Client: The target is glutamate racemase from Syntrophus aciditrophicus.

Target sequence: MNKNSPELHPIGVFDSGVGGLTVVRALMERLPFENILYFGDTARVPYGVKSVETINAYARQITEFLLRQEVKLLIIACNTMAAVARQSVESLSPVPVLDVIDAGARRAVAETRTHSVGVIGTPTTINSNAYARAICRLAPETRIFSQACALLVPLVEEGWLDHPVTRLTAQEYLRPVLAEHIDTLVLGCTHYPLLKALLQDVAGPDIHLVDSAEAMADATAELLQVQHLTNPERIPPEYRFYVTDVPLRFQQIGERFLGRSLPGVERVQL

Starting minibinder: MEELLFAFVRHFFKNKEESEERLKEAIKRAKDSGEEVTVELELKSKQTGNPYLLTITLRKADDGELEADIDLQRLDQ

The two are predicted to dock like this:
């Protein structure tokens, strides 16, 4: 096969750590014949406490690495990087760039019937106002209520997905947003799909949860179709996983996020 | 809020006796003085042993209820 056929090239997905594997899982399910390269910058987490300048420098390094792998599309799976580094990535990239914030915002606008939308995420994501701007650009009449949820990422990474402490934490975080009578809640972090059932139970049955990983997978499928980049081969795809560090218990944690057996990871230095 | 803070310290971390006492003192100071109080606790996860810095900033809101800003930072990253 001619390597100059861009539709055969892999989708590049990157995140600050392991959380972006929820996006990879959604892509695998939605696009079972696409090759995927994942990059997780595990040596330099957490990104949520870094300056915007540092996050942009890291995003540029990661982008350059993935472009050398000849990806056909770049996906910014990290909500924090999507919020503050999208332009740095796009300015370097000769291929299309998608991010989870735009995908989540589009899905939220499509799903809301009352035009009252809640957004939860990391402090950096929420304080950037990136979801509110993305939603407002698409549907200026939408009321948006945001809540930073600093404790949810650590709880997920420790495996406390159905623990009473996690439930109490979710209740405290969701209470002010739910009081605004939203009909749609955006899960603005790659970790939060693992809490989806708990968050649904706390929010109640009438609130639509927008899963940013599922929204990203649908947006990716649409872009590949429109740009004629869908891989036409019906053969088992190749999945490659790059990280900058392999911490203790990495395999176990990664499999939790991916929802399946994680193939060997390749450690790289940027 | 107070219930969440103690549940978190008691159930998420090892070595909680001194940390609970420091949290109790900080809560009392915030309620009694009305001033903002910050407490930092270095704790290890009960499940994984991972070290964390738990930072809690407490204040009494206008309605008399206790408010907290909570941050949890992994120390080995």
């Amino acid at each position: 096969m001619n390597k100059n056929s861009p539709e055969l090239h892999p989708i590049g997905v990157f995140d600050s750590g392991v959380g972006g594997l929820t996006v990879v899982r959604a892509l695998m399910e939605r696009l079972p014949f696409e090759n995927i390269l994942y990059f997780g910058d595990t040596a330099r987490v957490p990104y949520g406490v870094k300056s915007v300048e540092t996050i942009n420098a890291y995003a540029r390094q990661i982008t350059e690495f993935l472009l050398r792998q000849e990806v056909k599309l770049l996906i910014i799976a990290c909500n924090t990087m999507a919020a503050v580094a999208r332009q740095s990535v796009e300015s370097l990239s000769p291929v299309p760039v998608l991010d989870v914030i735009d995908a989540g915002a589009r899905r939220a606008v499509a799903e809301t019937r009352t035009h009252s939308v809640g957004v939860i995420g990391t402090p950096t994501t929420i304080n950037s106002n990136a979801y509110a701007r993305a939603i407002c650009r698409l549907a200026p009449e939408t009321r948006i209520f945001s809540q930073a949820c600093a404790l949810l990422v650590p709880l997920v990474e420790e495996g406390w997905l159905d623990h009473p402490v996690t439930r109490l934490t979710a209740q405290e975080y969701l209470r002010p947003v739910l009081a605004e009578h939203i009909d749609t809640l955006v899960l603005g972090c790659t970790h939060y799909p693992l809490l989806k059932a708990l968050l649904q139970d706390v929010a109640g049955p009438d609130i639509h949860l927008v899963d940013s990983a599922e929204a990203m997978a649908d947006a990716t499928a649409e872009l590949l179709q429109v740009q004629h980049l869908t891989n036409p081969e019906r053969i088992p795809p190749e999945y490659r996983f790059y990280v900058t560090d392999v911490p203790l218990r990495f395999q176990q944690i990664g499999e939790r996020f991916l929802g399946r057996s994680l193939p060997g990871v390749e450690r790289v230095q940027l | 809020m107070e219930e969440l803070l103690f549940a978190f310290v008691r159930h998420f971390f090892k070595n909680k006796e001194e940390s609970e006492e420091r949290l109790k003192e900080a809560i009392k100071r915030a309620k009694d003085s009305g001033e903002e109080v910050t407490v930092e606790l270095e704790l290890k996860s009960k499940q994984t042993g991972n070290p964390y810095l738990l930072t809690i900033t407490l204040r009494k809101a206008d309605d008399g209820e206790l408010e907290a800003d909570i941050d949890l930072q992994r120390l080995d990253q």

Consultant: Every structure and binding verdict here comes from computation rather than experiment.

Client: The first mutant is Q47K. In a binder loop, Q47 hydrogen-bonds to target W160 and the backbone of E158. Predicted gain, loss or no change?

Consultant: No real change, so the starting design remains the current lead. K47 rests against W160 and bonds to the target's G159 backbone, apparently an even trade.

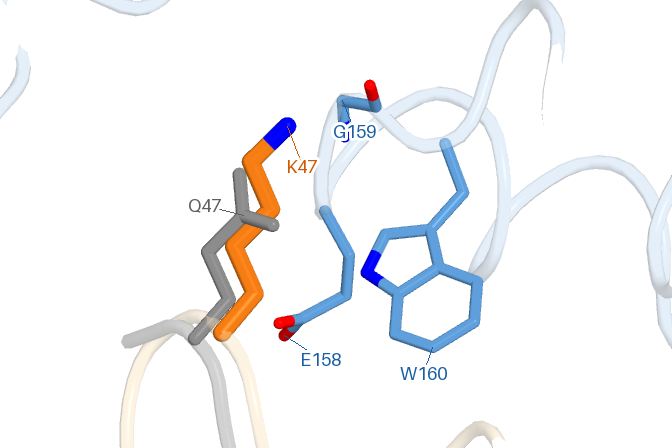
Q47K beside target E158, G159 and W160, with the old side chain gray, the new one orange and target residues blue. Here and below, any dashes link polar atoms that lie close in one sampled model; a bond that most other predictions lack is treated as absent in the text.

Client: Next, Q47K comes with K31M and L72I. K31, in the second helix, has no stable target contact; L72, in the third strand, touches target L151 and P154. Is this predicted to bind worse than the current lead?

Consultant: No, better, and all three edits carry forward. M31 makes no lasting contact, I72 touches P154, and binder F12 now reaches P154 too. Since Q47K alone is neutral, the gain probably involves the other edits, perhaps through better packing around that proline.

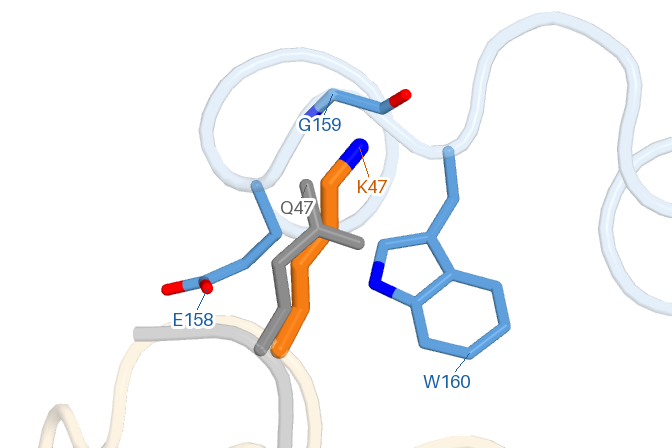
Q47K with target E158, G159 and W160.

Client: Consider M1R, F8H and K47P. M1 grazes target E172, F8 in the first helix packs against L151, L155 and V165, and K47 contacts G159 and W160. Is this the better predicted binder?

Consultant: No, it is predicted far worse, with no reliable docking. Histidine may be too polar for that greasy patch, and proline may distort the loop, but the effects are inseparable.

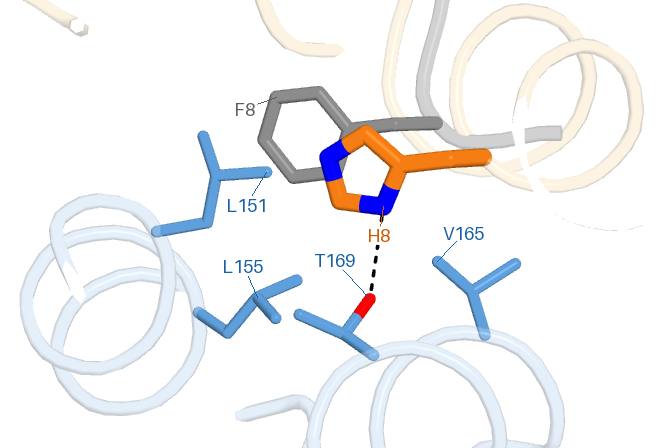
F8H with target L151, L155, V165 and T169.

Client: T48S and D71E? Loop residue T48 touches and hydrogen-bonds to target E158, while D71 has no consistent partner. Does the prediction show a gain, a loss or neither?

Consultant: A gain, making this the current lead. S48 keeps the bond, E71 also lacks a partner, and K47 now bonds to the E158 backbone. Dropping a methyl may let the loop settle closer, though neither edit is tested alone.

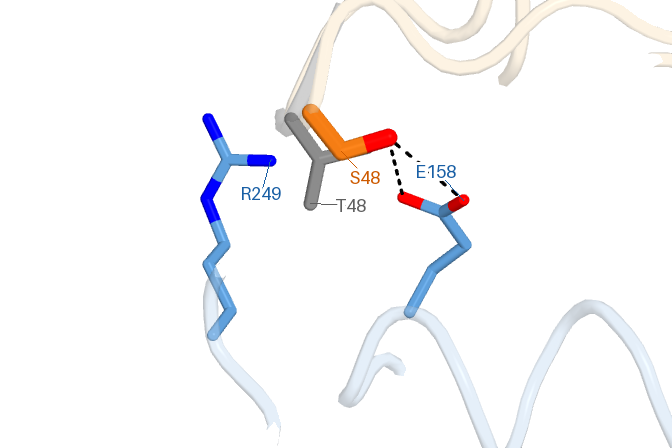
T48S with target E158 and R249.

Client: Now L4K, F12S and S48T. In the first helix, L4 contacts target L168, T169 and E172, and F12 covers P154, L155, E158 and W160. S48 bonds to E158. Is predicted binding worse?

Consultant: Yes, far worse, and no convincing complex emerges. Threonine at 48 is tolerated in earlier designs, so turning two hydrophobic anchors polar is the likelier cause.

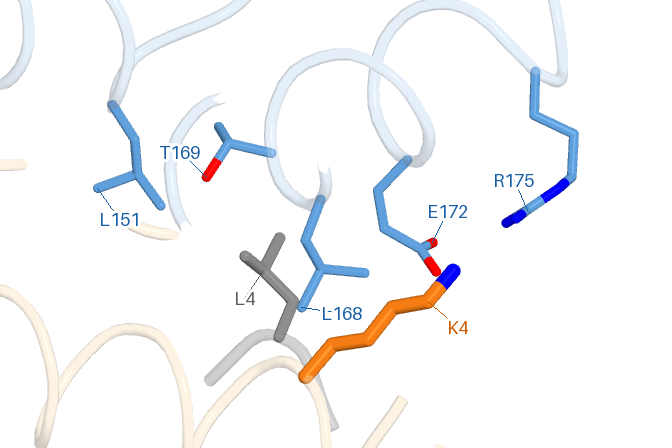
L4K, laid onto the earlier design's pose, with target L151, L168, T169 and E172.

Client: What of K47E with L54K? K47 contacts target W160 and the E158 backbone; L54, in the second strand, brushes L151. Is the mutant predicted to bind better?

Consultant: No, much worse, and its placement is uncertain. E47 would bring negative charge near target E158, and K54 would put a charge beside a leucine. Either could be responsible.

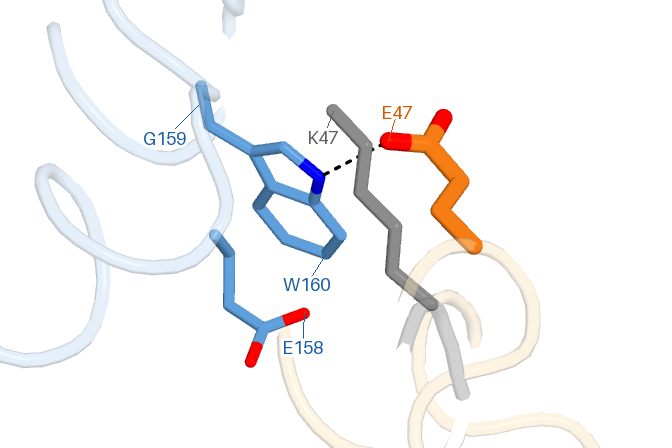
K47E with target E158, G159 and W160.

Client: Take I72V alone. In the current lead, I72 lies against target L151 and P154. Predicted gain, loss or no change?

Consultant: A large loss. V72 touches A150 and P154 but not L151, which binder L4 picks up. The shorter side chain may underfill the site, although these modest contact shifts don't explain so steep a drop.

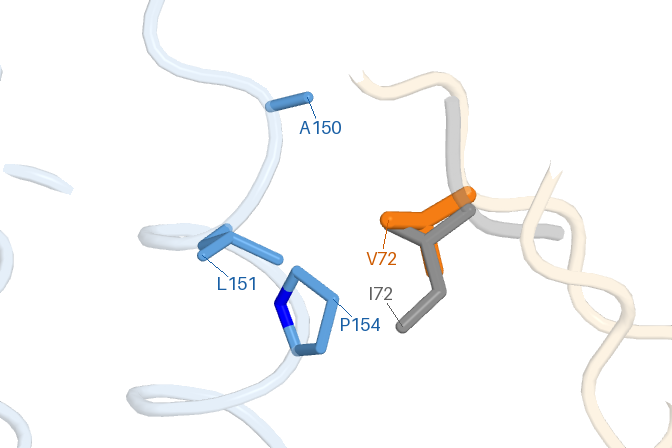
I72V with target A150, L151 and P154.

Client: Then F12Y, Y52N and L54A. F12 covers target P154, L155, E158 and W160. Second-strand Y52 touches P154 and hydrogen-bonds to E158, and L54 skims L151. Is this expected to bind worse?

Consultant: Yes, far worse, with no trustworthy binding position. Shrinking two strand residues plausibly removes packing and a bond to E158, while Y12 adds a hydroxyl in largely nonpolar surroundings.

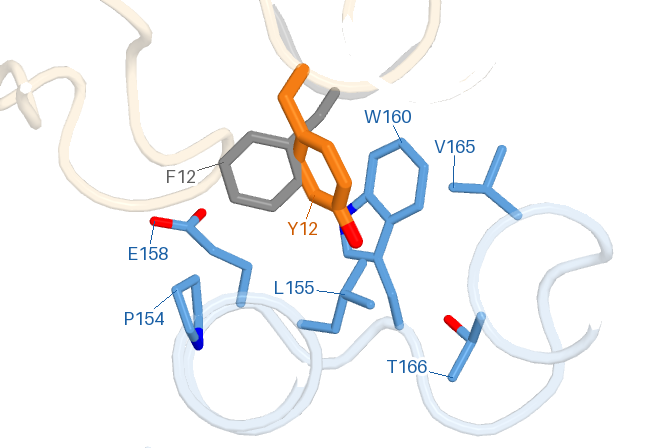
F12Y, laid onto the earlier design's pose, with target P154, L155, E158 and W160.

Client: How about A7W, F8M and I72Y? First-helix A7 lightly touches target V165 and L168, F8 meets L151 and L155, and I72 meets L151 and P154. Is this predicted to be better?

Consultant: No, far worse. W7 packs against V165 and L168, but M8 keeps only L151, and Y72 sits on V153 and P154. Binder H11 loses target H163 and V165, and F12 loses P154. The added bulk may push the helix out of place.

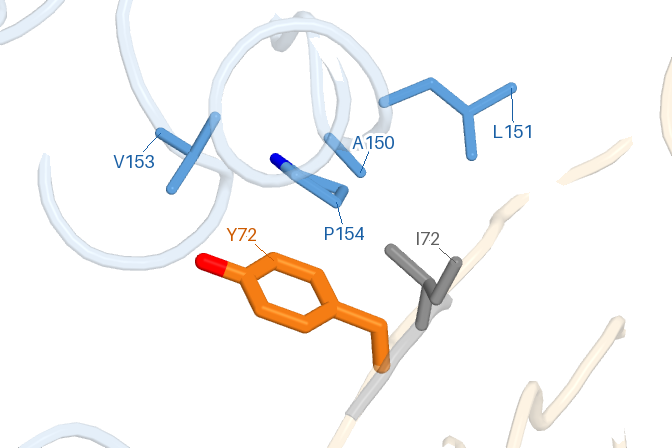
I72Y with target A150, L151, V153 and P154.

Client: Next are F12L and S48Y. F12 spans target P154, L155, E158 and W160, and S48 bonds to E158. Which way does the prediction move, if at all?

Consultant: Down, so the current lead stays. L12 keeps W160 but otherwise shifts to H163 and V165. Y48 touches E158 and R249 and bonds to target R256, yet neither it nor K47 bonds to E158. The new partners seemingly don't repay those losses.

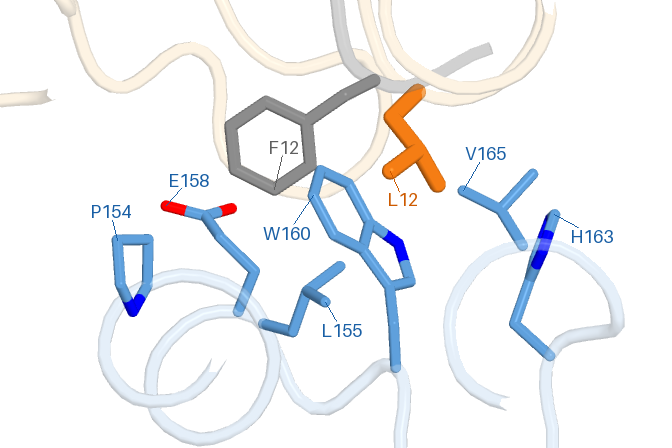
F12L with target P154, L155, E158, W160, H163 and V165.

Client: And S48V by itself, at the serine that bonds to target E158? Is it predicted to be worse?

Consultant: Yes, far worse, without a dependable docked structure. Valine resembles the tolerated threonine in shape but has no hydroxyl, which suggests that the hydrogen bond matters. Tyrosine has one, but presumably holds it too far out.

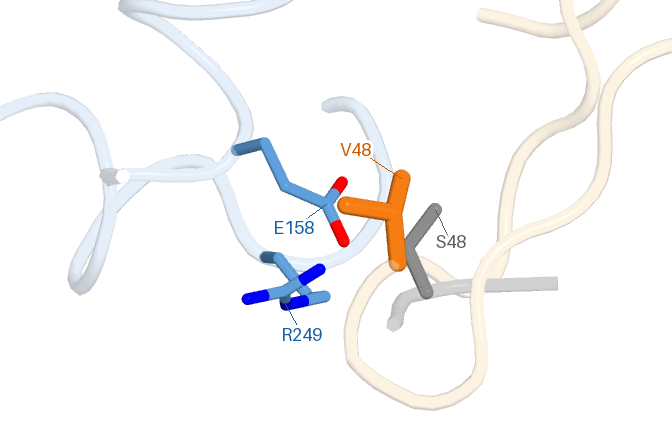
S48V with target E158 and R249.

Client: Consider F12V and I70A. F12 contacts target P154, L155, E158 and W160, and third-strand I70 contacts L151. Is this the better binder in the predictions?

Consultant: No, it is far worse. A70 still touches L151, but V12 only grazes L155, W160 and V165, and binder E3 loses target L168. Two smaller side chains probably leave the hydrophobic interface poorly filled.

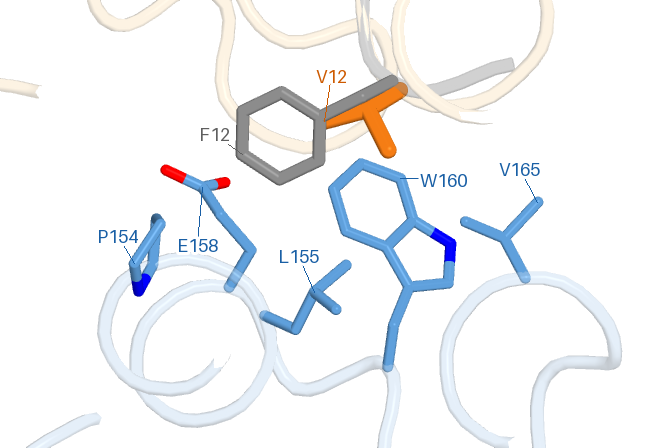
F12V with target P154, L155, E158, W160 and V165.

Client: Now M1Y, I72T and R74S. M1 brushes target E172, I72 rests on L151 and P154, and third-strand R74 just reaches E157. Predicted gain, loss or no change?

Consultant: A large loss, with no credible pose. I suspect T72, which is valine-sized and more polar, since valine there already fares badly. The other edits could contribute.

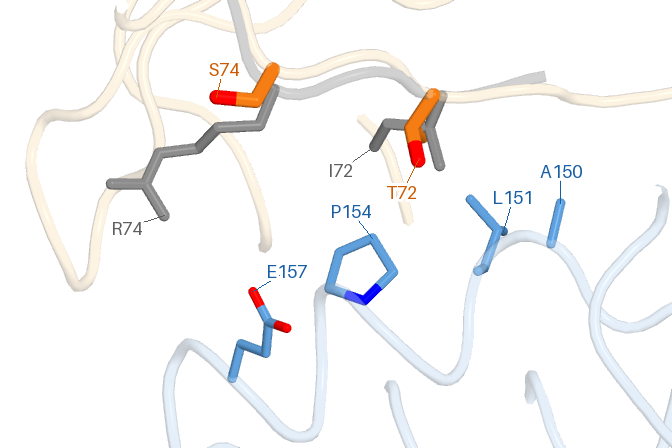
I72T and R74S, laid onto the earlier design's pose, with target L151, P154 and E157.

Client: What about F8I, K47N and L54V? F8 touches target L151 and L155, K47 meets W160 and the E158 backbone, and L54 grazes L151. Is modelled binding worse?

Consultant: Yes, worse. N47 preserves both contacts, but I8 only skims L151, V165 and T169, and V54 loses steady contact. Binder F12 slides from target P154 and E158 toward H163 and V165. Reduced hydrophobic bulk looks a likelier cause than the loop edit.

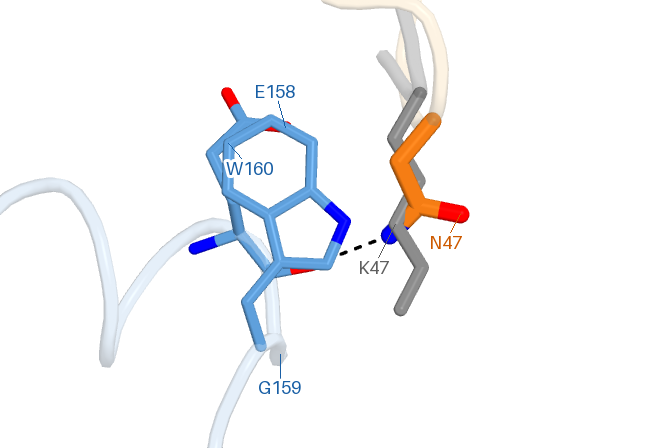
K47N with target E158, G159 and W160.

Client: Then F8Y, F12W and I72M. F8 sits on target L151 and L155, F12 on P154, L155, E158 and W160, and I72 on L151 and P154. Is this predicted to bind better?

Consultant: No, far worse. Y8 keeps its partners, adds V165 and bonds to the L151 backbone. However, W12 loses L155 and W160, and M72 touches only P154. Shape seems to matter as well as hydrophobicity.

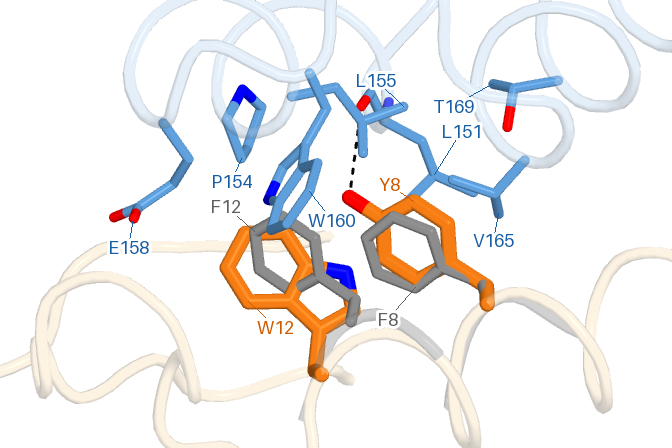
F12W and F8Y with target L151, P154, L155, E158, W160 and V165.

Client: Take L4M alone. L4 lies against target L168, T169 and E172. Is a gain, a loss or no change expected?

Consultant: A gain, and this becomes the current lead. M4 keeps all three partners and adds L151, though binder H11 loses target H163. Methionine's longer, flexible side chain probably reaches further across the hydrophobic patch.

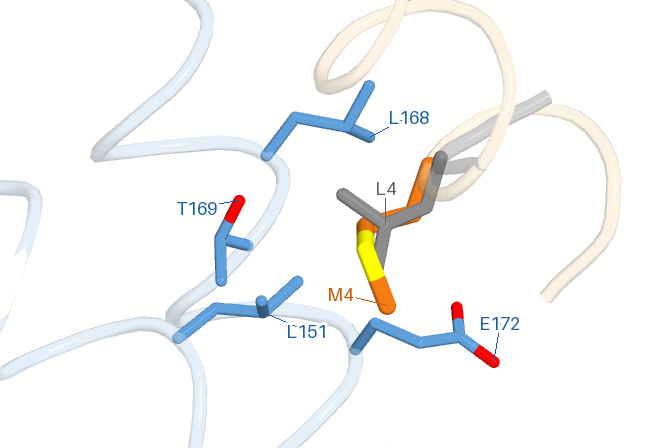
L4M with target L151, L168, T169 and E172.

Client: Next are I70V, R74H and Q77E. I70 touches target A150 and L151, R74 grazes E157, and terminal Q77 brushes V45 and P46. Is this predicted to be worse than the current lead?

Consultant: Yes, worse. V70 keeps its partners and H74 bonds to E157, but E77 has no stable contact. Binder M4 trades target L151 and L168 for Y173, and F8 loses V165. Looser helix packing may outweigh the new bond, with no single edit clearly responsible.

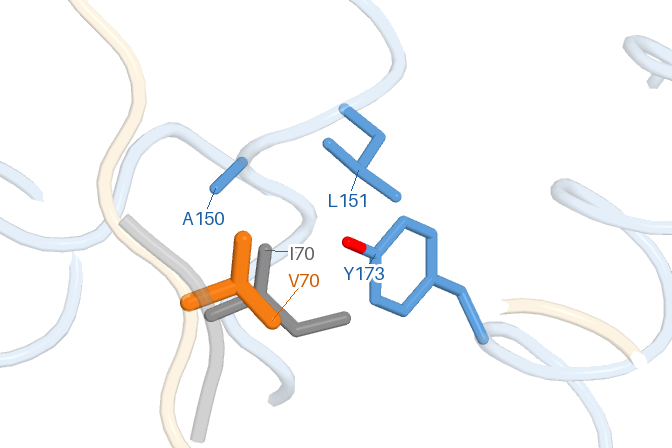
I70V with target A150, L151 and Y173.

Client: Which design is best overall?

Consultant: The L4M mutant, which also carries K31M, Q47K, T48S, D71E and L72I. It is predicted to bind far better than the starting design, with a confidently modelled interface.

Final sequence: MEEMLFAFVRHFFKNKEESEERLKEAIKRAMDSGEEVTVELELKSKKSGNPYLLTITLRKADDGELEADIEIQRLDQ

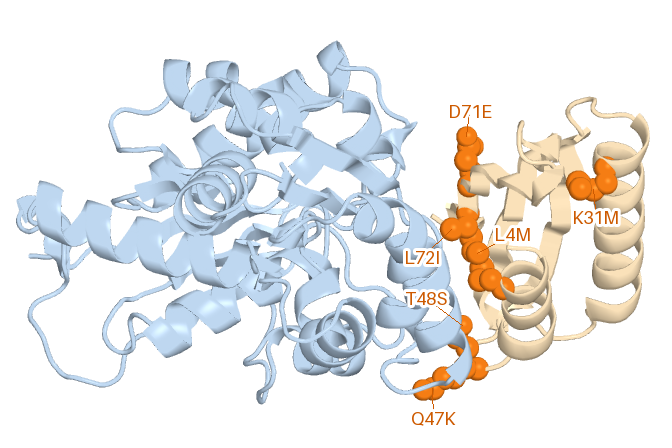
The final complex, with the target pale blue, the binder pale orange and side chains that differ from the start as orange spheres.

Client: What does this target want from a binder?

Consultant: The predictions favor close hydrophobic packing over target L151, P154, L155, W160, V165 and L168. On the binder's first helix, that means methionine at 4 and phenylalanine at 8 and 12, supported by E3 and H11. On the third strand, it means isoleucine at 70 and 72.

They also favor hydrogen-bond donors around target E158, supplied by binder S45, S48, N50 and Y52, with K47 bonding to its backbone. Position 48 does best with a small hydroxyl side chain, whereas 47 accepts glutamine or lysine.

The clearest things to avoid are losing the hydroxyl at 48 and shortening 72. Polar or charged replacements at the hydrophobic anchors, and resizing 8 or 12, also look unfavorable, though that evidence comes from combined edits.